Designing an antibody against archaeal ribosomal protein L38e

An arginine sits on a helix of L38e, where the heavy and light chains of the starting antibody close around it. Its positive tip invites a salt bridge, while its long stem offers a surface to lean on. The target is an archaeal 50S ribosomal protein, and the binder is an Fv, the paired variable domains of an antibody.

Target sequence: MPIEIHSKEEFLKIAERATECRVKRLKNVVKLKLRTKKYLYTLKVKPEEADEILRNIKVKVVEV

Starting design: VH: EVQLVESGGGLVQPGGSLRLSCAASGFTFNYGYFHWVRQAPGKGLEWVASISLSTGTTSYADSVKGRFTISADTSKNTAYLQMNSLRAEDTAVYYCAREGLGGSSSSGGNYRDYWGQGTLVTVSS VL: DIQMTQSPSSLSASVGDRVTITCRASQSIYNALAWYQQKPGKAPKLLIYSADVLQSGVPSRFSGSRSGTDFTLTISSLQPEDFATYYCQQLFKFPFTFGQGTKVEIK

Predicted structure:
């Protein structure tokens, strides 16, 4: 079951225990999805904020 | 493989103009960034400008704002730097760099600063 | 603007030495920090991204670390091919500022 989160800070914390980040780029929003052992987490952000976040994470990044 | 090739450098008088090109290959040209970074002789690296390939949003260093314009042509896989009102302090090797955020994964390949060889711009009387 | 204060500005070391270079950010940049190596007449080469992740093809003697706003590049056993200038760059907010550089010379 996907869990929607709304905070960059929470996303970055979860990313430290994630195995993969999937990136879905839509017209004016980017969905960042973190796969952990238990759950899939989704953050929706503007393109530039997504790019800022992606420069911070260490896990494998896959564009979908 | 990703390749970046800069061109358009040369000698120009103060107040002149020059257009730099950065031709890229081996990449999907619909996301990520192009950056221009310069290095004056004997000096360190200075970020100059960036363009987002997904939104077209541009950003500039204060030292070049109003004089330089970064652009990209996705159909030609090429970024440009139009340099107007050139000054002596703009003399530098200009590098383009491609930042491919969130591309298809390979071992270590998601991150992704690719650099060209640089092109020299000399602004002198 | 985020200032990146890099130290030392230069150092001399012998082959086999452990070399440490530091950058301090003037505010939090989380892990958005890259390290580059540049040899004379060449473009910079990415060594480390996201503070401590080794770029593909970079020797394992290079490593990065972060403590708060302090970042460290370490070369565990310096080799003759490692003399170069090293730069950090923050990639958190525009303008994407560089440190001043550290020139590593072999004795």
């Amino acid at each position: 079951m996907p869990i929607e989160i709304h905070s960059k800070e929470e996303f970055l914390k979860i990313a430290e225990r994630a195995t993969e980040c999937r990136v879905k780029r839509l017209k004016n929003v980017v969905k960042l999805k973190l796969r952990t052992k238990k759950y899939l987490y989704t953050l929706k952000v503007k393109p530039e904020e997504a790019d800022e976040i992606l420069r911070n994470i260490k896990v494998k990044v896959v564009e979908v | 493989e990703v390749q970046l090739v800069e061109s358009g450098g040369g000698l120009v008088q103060p107040g002149g103009s020059l257009r730099l090109s950065c031709a890229a290959s081996g990449f999907t040209f619909n996301y990520g960034y192009f950056h221009w970074v310069r290095q004056a002789p004997g000096k360190g690296l200075e970020w100059v400008a960036s363009i987002s390939l997904s939104t077209g949003t541009t950003s500039y260093a204060d030292s070049v704002k109003g004089r330089f314009t970064i652009s990209a042509d996705t159909s030609k896989n090429t970024a440009y730097l139009q340099m107007n009102s050139l000054r002596a302090e703009d003399t530098a090797v200009y590098y383009c760099a491609r930042e491919g955020l969130g591309g298809s994964s390979s071992s270590g390949g998601n991150y992704r600063d690719y650099w060209g060889q640089g092109t020299l711009v000399t602004v002198s009387s | 603007d985020i200032q990146m204060t890099q130290s030392p500005s230069s150092l001399s070391a012998s082959v086999g030495d452990r070399v440490t270079i530091t950058c301090r950010a003037s505010q939090s940049i989380y892990n958005a920090l890259a390290w580059y190596q540049q040899k004379p007449g060449k473009a910079p080469k990415l060594l480390i991204y996201s503070a401590d992740v080794l770029q593909s093809g970079v020797p394992s003697r290079f490593s990065g670390s972060r403590s708060g706003t302090d970042f460290t590049l370490t070369i565990s056993s310096l080799q003759p091919e490692d003399f170069a200038t090293y730069y950090c760059q923050q990639l958190f907010k525009f303008p994407f500022t560089f440190g001043q550089g550290t020139k590593v010379e072999i004795k």

Every structure and outcome here is computed, and none is measured. Binder residues carry H: or L: for the heavy or light chain and are numbered sequentially along each, without an antibody numbering scheme. Residues with no prefix belong to the target, including that arginine, R55.

Each candidate makes one swap in the incumbent, the best design so far, and is compared with it.

1. Q: Is there any binding benefit from L to S at position H:101?

A: None. It's a predicted liability. In CDR-H3, H:L101 rests against D51 and R55 while its backbone hydrogen bonds to R25. With serine, no reliable pose emerges. Serine could still offer that backbone bond, so the likelier loss is the nonpolar bulk covering the helix.

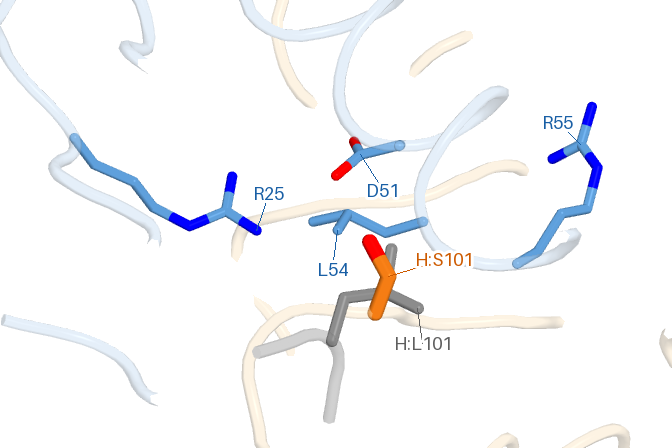
L to S at H:101 near R25, D51, L54 and R55, with the old side chain gray, the new one orange and target residues blue, as in all close-ups. Here and below, any dashes link polar atoms that lie close in one sampled model; the discussion ignores those that don't recur across predictions.

2. Q: Is the antibody a worse binder than the incumbent after N to T at position H:110?

A: Yes, it is predicted to bind worse. H:N110, also in CDR-H3, hydrogen bonds to the backbone of V61 on a target strand. The threonine candidate has no dependable placement. Its shorter, branched side chain may be unable to reach the target's backbone.

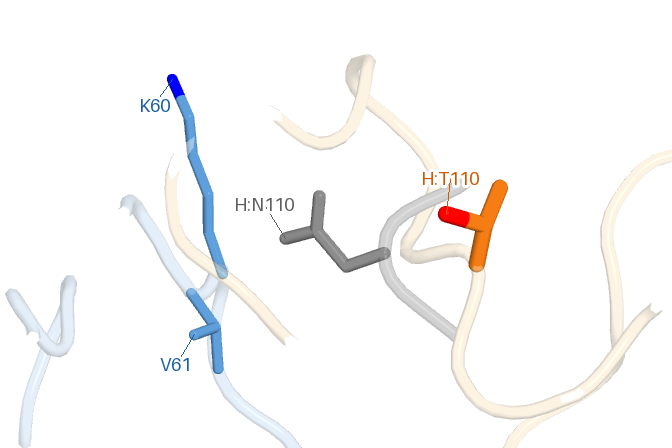
N to T at H:110 near K60 and V61, with the candidate laid onto the earlier pose.

3. Q: Can the candidate with Y to I at position H:111 out-bind the incumbent?

A: No, the prediction is a tie. Neither residue keeps a steady contact with the target from this CDR-H3 position, which probably explains why the aromatic ring is dispensable. The incumbent stays.

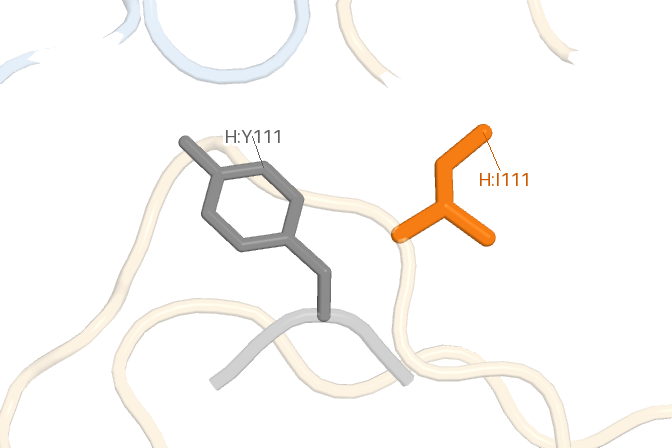
Y to I at H:111, with the old binder laid onto the new pose and no target residue close enough to draw.

4. Q: Where does R to F at position H:112 land relative to the incumbent?

A: Below it, as modelled. H:R112 only grazes L54, yet phenylalanine leaves the complex without a trustworthy pose. So faint a contact doesn't explain the drop, though the arginine may help shape CDR-H3.

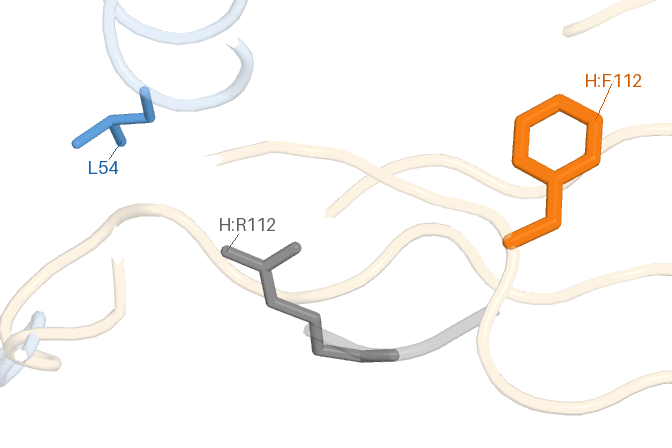
R to F at H:112 near L54, with the candidate laid onto the earlier pose.

5. Q: Is Y to I at position H:33 harmful or helpful?

A: Harmful, by prediction. In CDR-H1, H:Y33 hydrogen bonds to D51 and lies against both D51 and R55. The isoleucine version finds no convincing fit. It stays hydrophobic but lacks the flat ring and the hydroxyl, which plausibly suit this charged helix face.

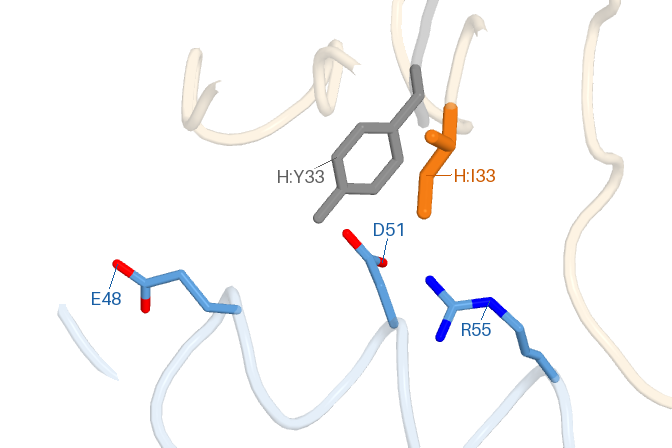
Y to I at H:33, shown with E48, D51 and R55.

6. Q: Is the effect of S to L at position L:50 on affinity positive, negative or null?

A: Null, as computed. In CDR-L2, L:S50 hydrogen bonds to the backbone of R55 and I57, whereas leucine leans on N56 and K58. Elsewhere, H:S52 gains a hydrogen bond to D51, H:T57 loses one to E48, and packing fades between L:D52 and K58 and between L:L91 and R55. The changes seem to cancel, and serine stays.

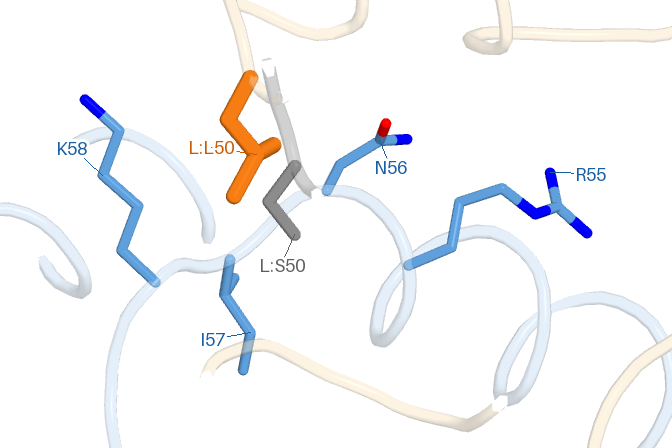
S to L at L:50, shown with R55, N56, I57 and K58.

7. Q: Does Y to G at position H:33 bring any binding benefit?

A: No, it's an expected liability. Glycine removes the whole side chain that meets D51 and R55, and the pose becomes uncertain. Together with the isoleucine result, this suggests the position needs tyrosine's reach, ring or hydroxyl, without telling us which.

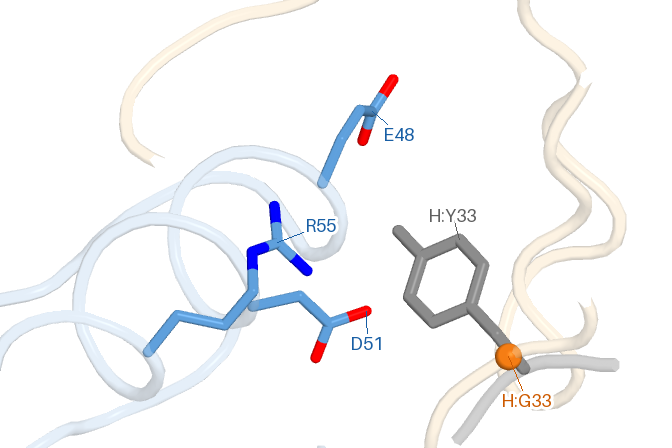
Y to G at H:33, shown with E48, D51 and R55.

8. Q: Does N to T at position L:31 make a worse binder than the incumbent?

A: Yes, predicted binding is weaker. In CDR-L1, L:N31 nestles against N56 and K58, and its backbone hydrogen bonds to N56. Threonine yields no reliable pose. Branching so close to the backbone may disturb that fit.

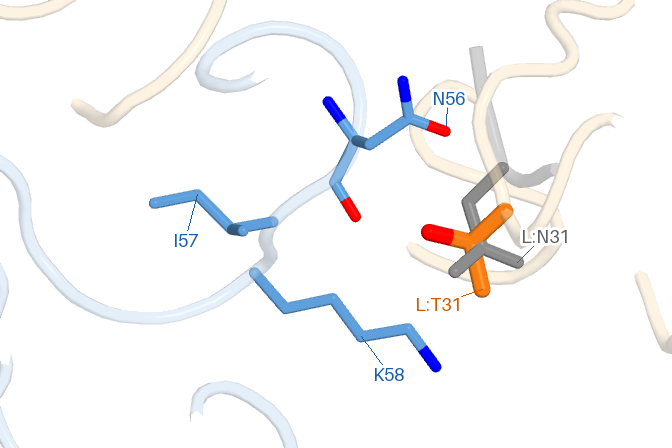
N to T at L:31, shown with N56, I57 and K58.

9. Q: Can N to H at position L:31 carry the antibody past the incumbent?

A: No, it falls short in the prediction. Histidine can also hydrogen bond, but its ring is bulkier, and no clear arrangement replaces the contacts with N56 and K58. With two polar substitutes faring worse, asparagine's particular shape appears to matter.

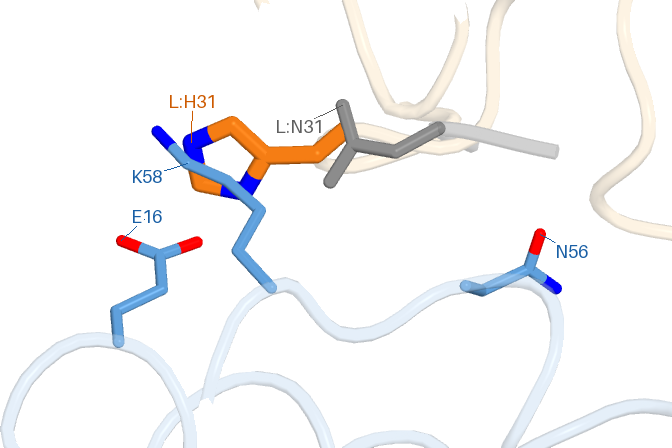
N to H at L:31, shown with E16, N56 and K58.

10. Q: Where does the candidate with L to W at position L:91 rank against the incumbent?

A: Below it in predicted binding. L:L91 in CDR-L3 sits against R55. Tryptophan often stacks well on arginine, but this candidate cannot be placed with confidence. There may be too little room among the residues already surrounding R55.

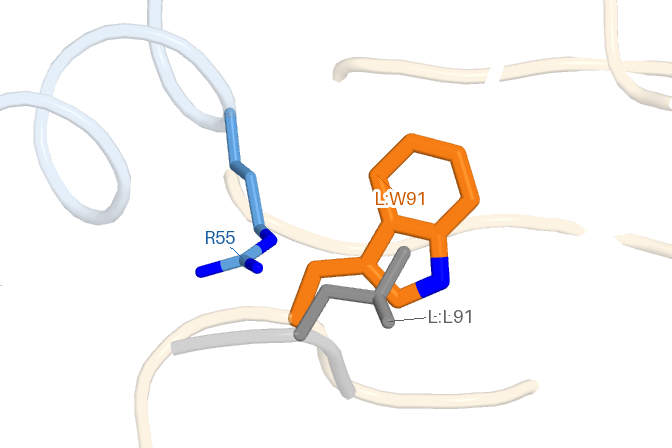
L to W at L:91 near R55, with the candidate laid onto the earlier pose.

11. Q: Does S to D at position H:52 help or harm?

A: It appears to harm modelled binding. H:S52 in CDR-H2 has no lasting target contact, yet aspartate leaves the pose in doubt. It brings a negative charge near E48 and D51, so repulsion is a reasonable guess.

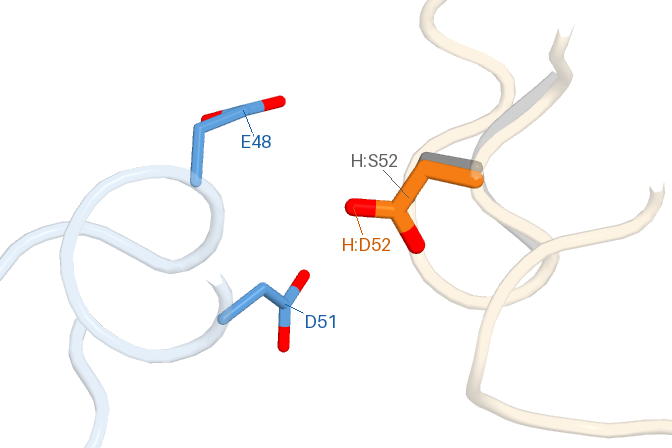
S to D at H:52 near E48 and D51, with the candidate laid onto the earlier pose.

12. Q: Is the effect of N to R at position H:110 on affinity positive, negative or null?

A: Positive, by prediction. Asparagine's hydrogen bond to the V61 backbone gives way to arginine's bonds to the backbone of I57 and V59, plus packing against V61. H:G103 also gains a backbone-to-backbone bond with E63. A long side chain with several donors seems to reach backbone that threonine cannot. This candidate becomes the incumbent.

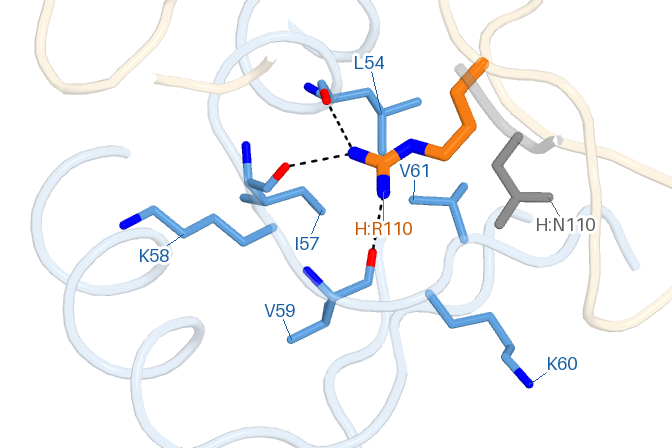
N to R at H:110, shown with L54, I57, K58, V59, K60 and V61.

13. Q: Any binding benefit from G to K at position H:102?

A: None. It's a large predicted liability. H:G102 in CDR-H3 just brushes V61 and E63. Lysine might seem a natural partner for E63, but no credible pose results. The loop probably needs glycine's small size or backbone freedom beside the strand.

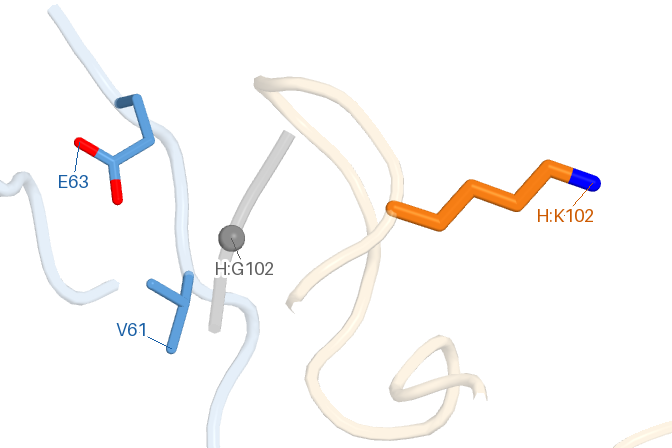
G to K at H:102 near V61 and E63, with the candidate laid onto the earlier pose.

14. Q: Is the antibody a worse binder than the incumbent after S to Q at position H:54?

A: No, it is predicted to bind far better. From CDR-H2, serine hardly reaches R25. Glutamine hydrogen bonds to R25 and the backbone of L26, and packs against R25 and P47, while H:L101 gains contact with L54. The longer side chain apparently spans a gap and puts its amide among polar partners. The swap joins H:R110 in the new incumbent.

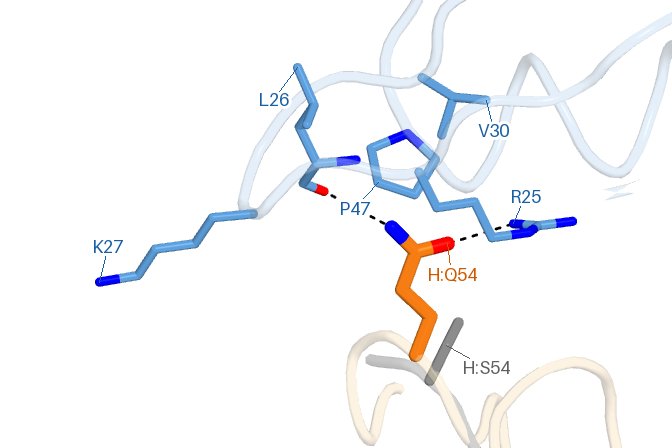
S to Q at H:54, shown with R25, L26, K27, V30 and P47.

15. Q: Can the candidate with G to S at position H:103 out-bind the incumbent?

A: No, it is expected to fall short. In the incumbent's CDR-H3, H:G103 pairs backbone to backbone with V61 and E63. Serine keeps the V61 pairing and adds a side-chain bond to that backbone, but loses E63. H:Y33 also stops packing on R55. Even a small side chain may pull the loop out of line with the strand.

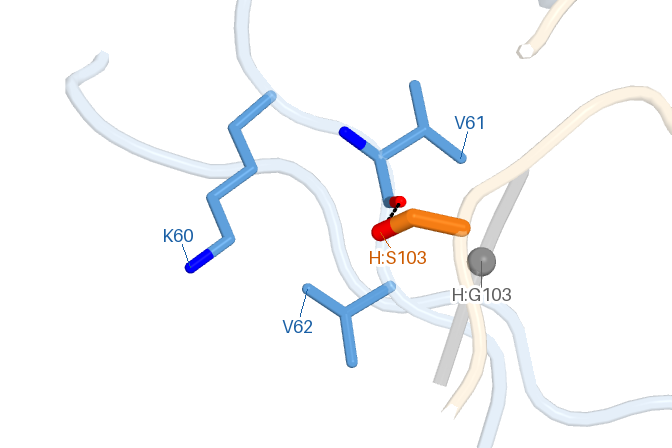
G to S at H:103, shown with K60, V61 and V62.

16. Q: Where does F to S at position L:92 land relative to the incumbent?

A: Above it, as computed. In CDR-L3, phenylalanine presses on E52, which serine only skims. Meanwhile L:N31 gains a hydrogen bond to the N56 backbone, and L:A32 packs against R55. Removing a bulky ring beside an acidic residue may let CDR-L1 settle onto the helix. This swap is carried forward too.

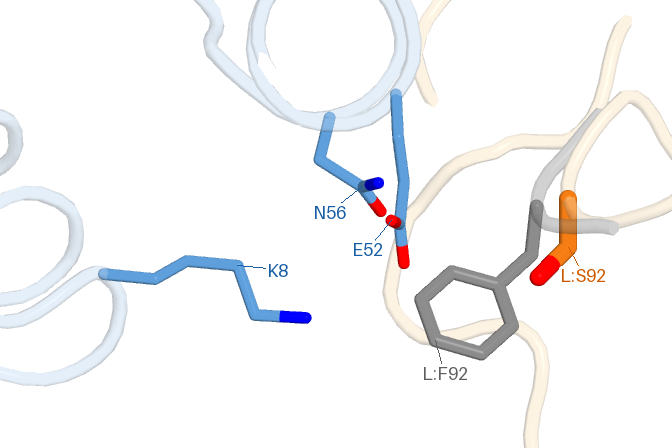
F to S at L:92, shown with K8, E52 and N56.

17. Q: Is E to S at position H:99 harmful or helpful?

A: Very harmful, the prediction says. H:E99 in CDR-H3 forms a salt bridge with R55, while serine holds no steady target contact. The L:L91 backbone picks up a hydrogen bond to R55, but H:L101 loses its packing on D51 and H:G103 its bond with V61. The charge pair seems to steady the surrounding loop.

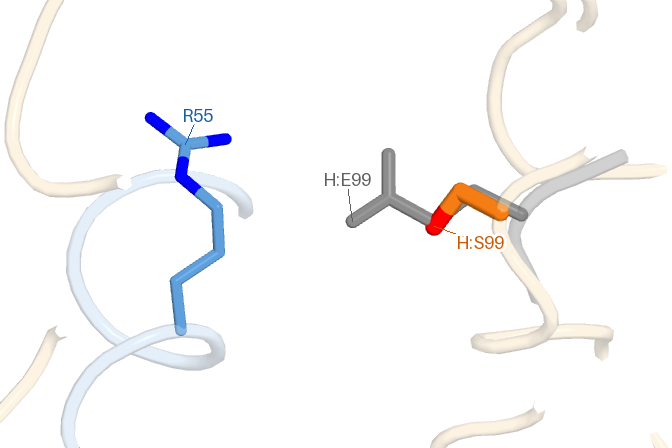
E to S at H:99, shown with R55.

18. Q: Is the effect of E to I at position H:99 on affinity positive, negative or null?

A: Strongly negative, as modelled. Isoleucine also gives up the salt bridge and makes no stable contact. L:L91 again bonds to R55, while H:G109 loses its backbone pairing with V61 and L:S50 its bond to the R55 backbone. Small polar and larger nonpolar replacements both fare badly, which points to the missing negative charge.

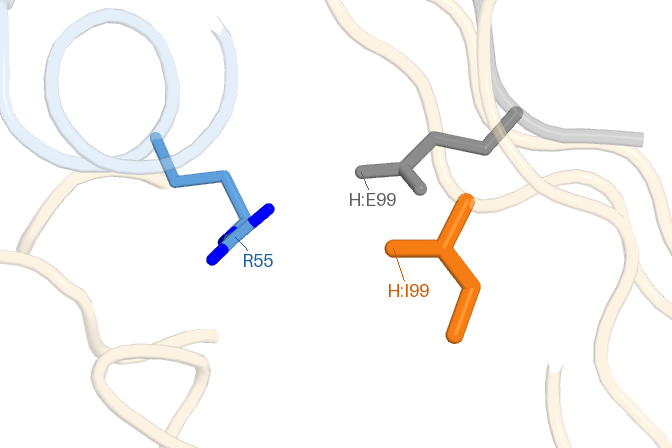
E to I at H:99, shown with R55.

The best design overall is candidate 16, which combines N to R at position H:110, S to Q at position H:54 and F to S at position L:92. It ranks far above the start in predicted binding, and its interface is modelled with confidence.

Final design: VH: EVQLVESGGGLVQPGGSLRLSCAASGFTFNYGYFHWVRQAPGKGLEWVASISLQTGTTSYADSVKGRFTISADTSKNTAYLQMNSLRAEDTAVYYCAREGLGGSSSSGGRYRDYWGQGTLVTVSS VL: DIQMTQSPSSLSASVGDRVTITCRASQSIYNALAWYQQKPGKAPKLLIYSADVLQSGVPSRFSGSRSGTDFTLTISSLQPEDFATYYCQQLSKFPFTFGQGTKVEIK

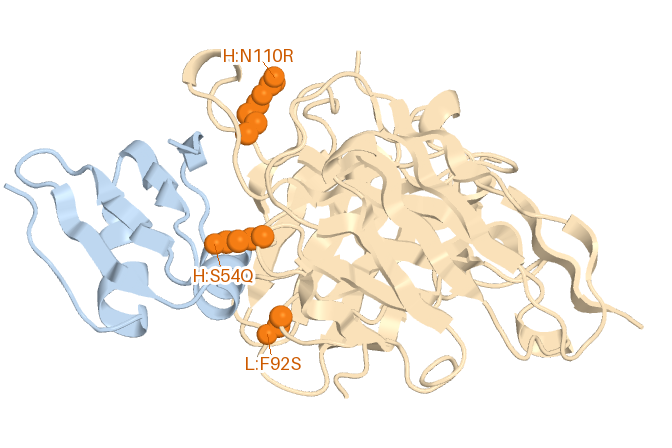
The final complex, with the target pale blue, the binder pale orange and side chains that differ from the start as orange spheres.

So what does L38e want? On the helix, the predictions favor a negative charge facing R55, supplied by H:E99. Around it, they favor tyrosine at H:33 to hydrogen bond with D51 and leucine at H:101 to cover D51, L54 and R55. L:A32 and L:F96 add packing against the arginine, and L:N31 fits N56. Nearby, L:D52 pairs with K58 and L:S50 bonds to the target's backbone, although neither is shown to be essential.

Toward R25, L26 and P47, the predictions favor the long, neutral amide of H:Q54. Along the V61 to E63 strand, they favor glycines at H:102 and H:103, with H:G103 and H:G109 pairing backbone to backbone. Arginine is preferred at H:110, though its direct contacts do not persist in the final model, and a small serine is preferred at L:92.

The predictions argue against removing the charge at H:99, adding side chains at H:102 or H:103, placing an acid at H:52 near E48 and D51, and putting large rings at L:91 or H:112.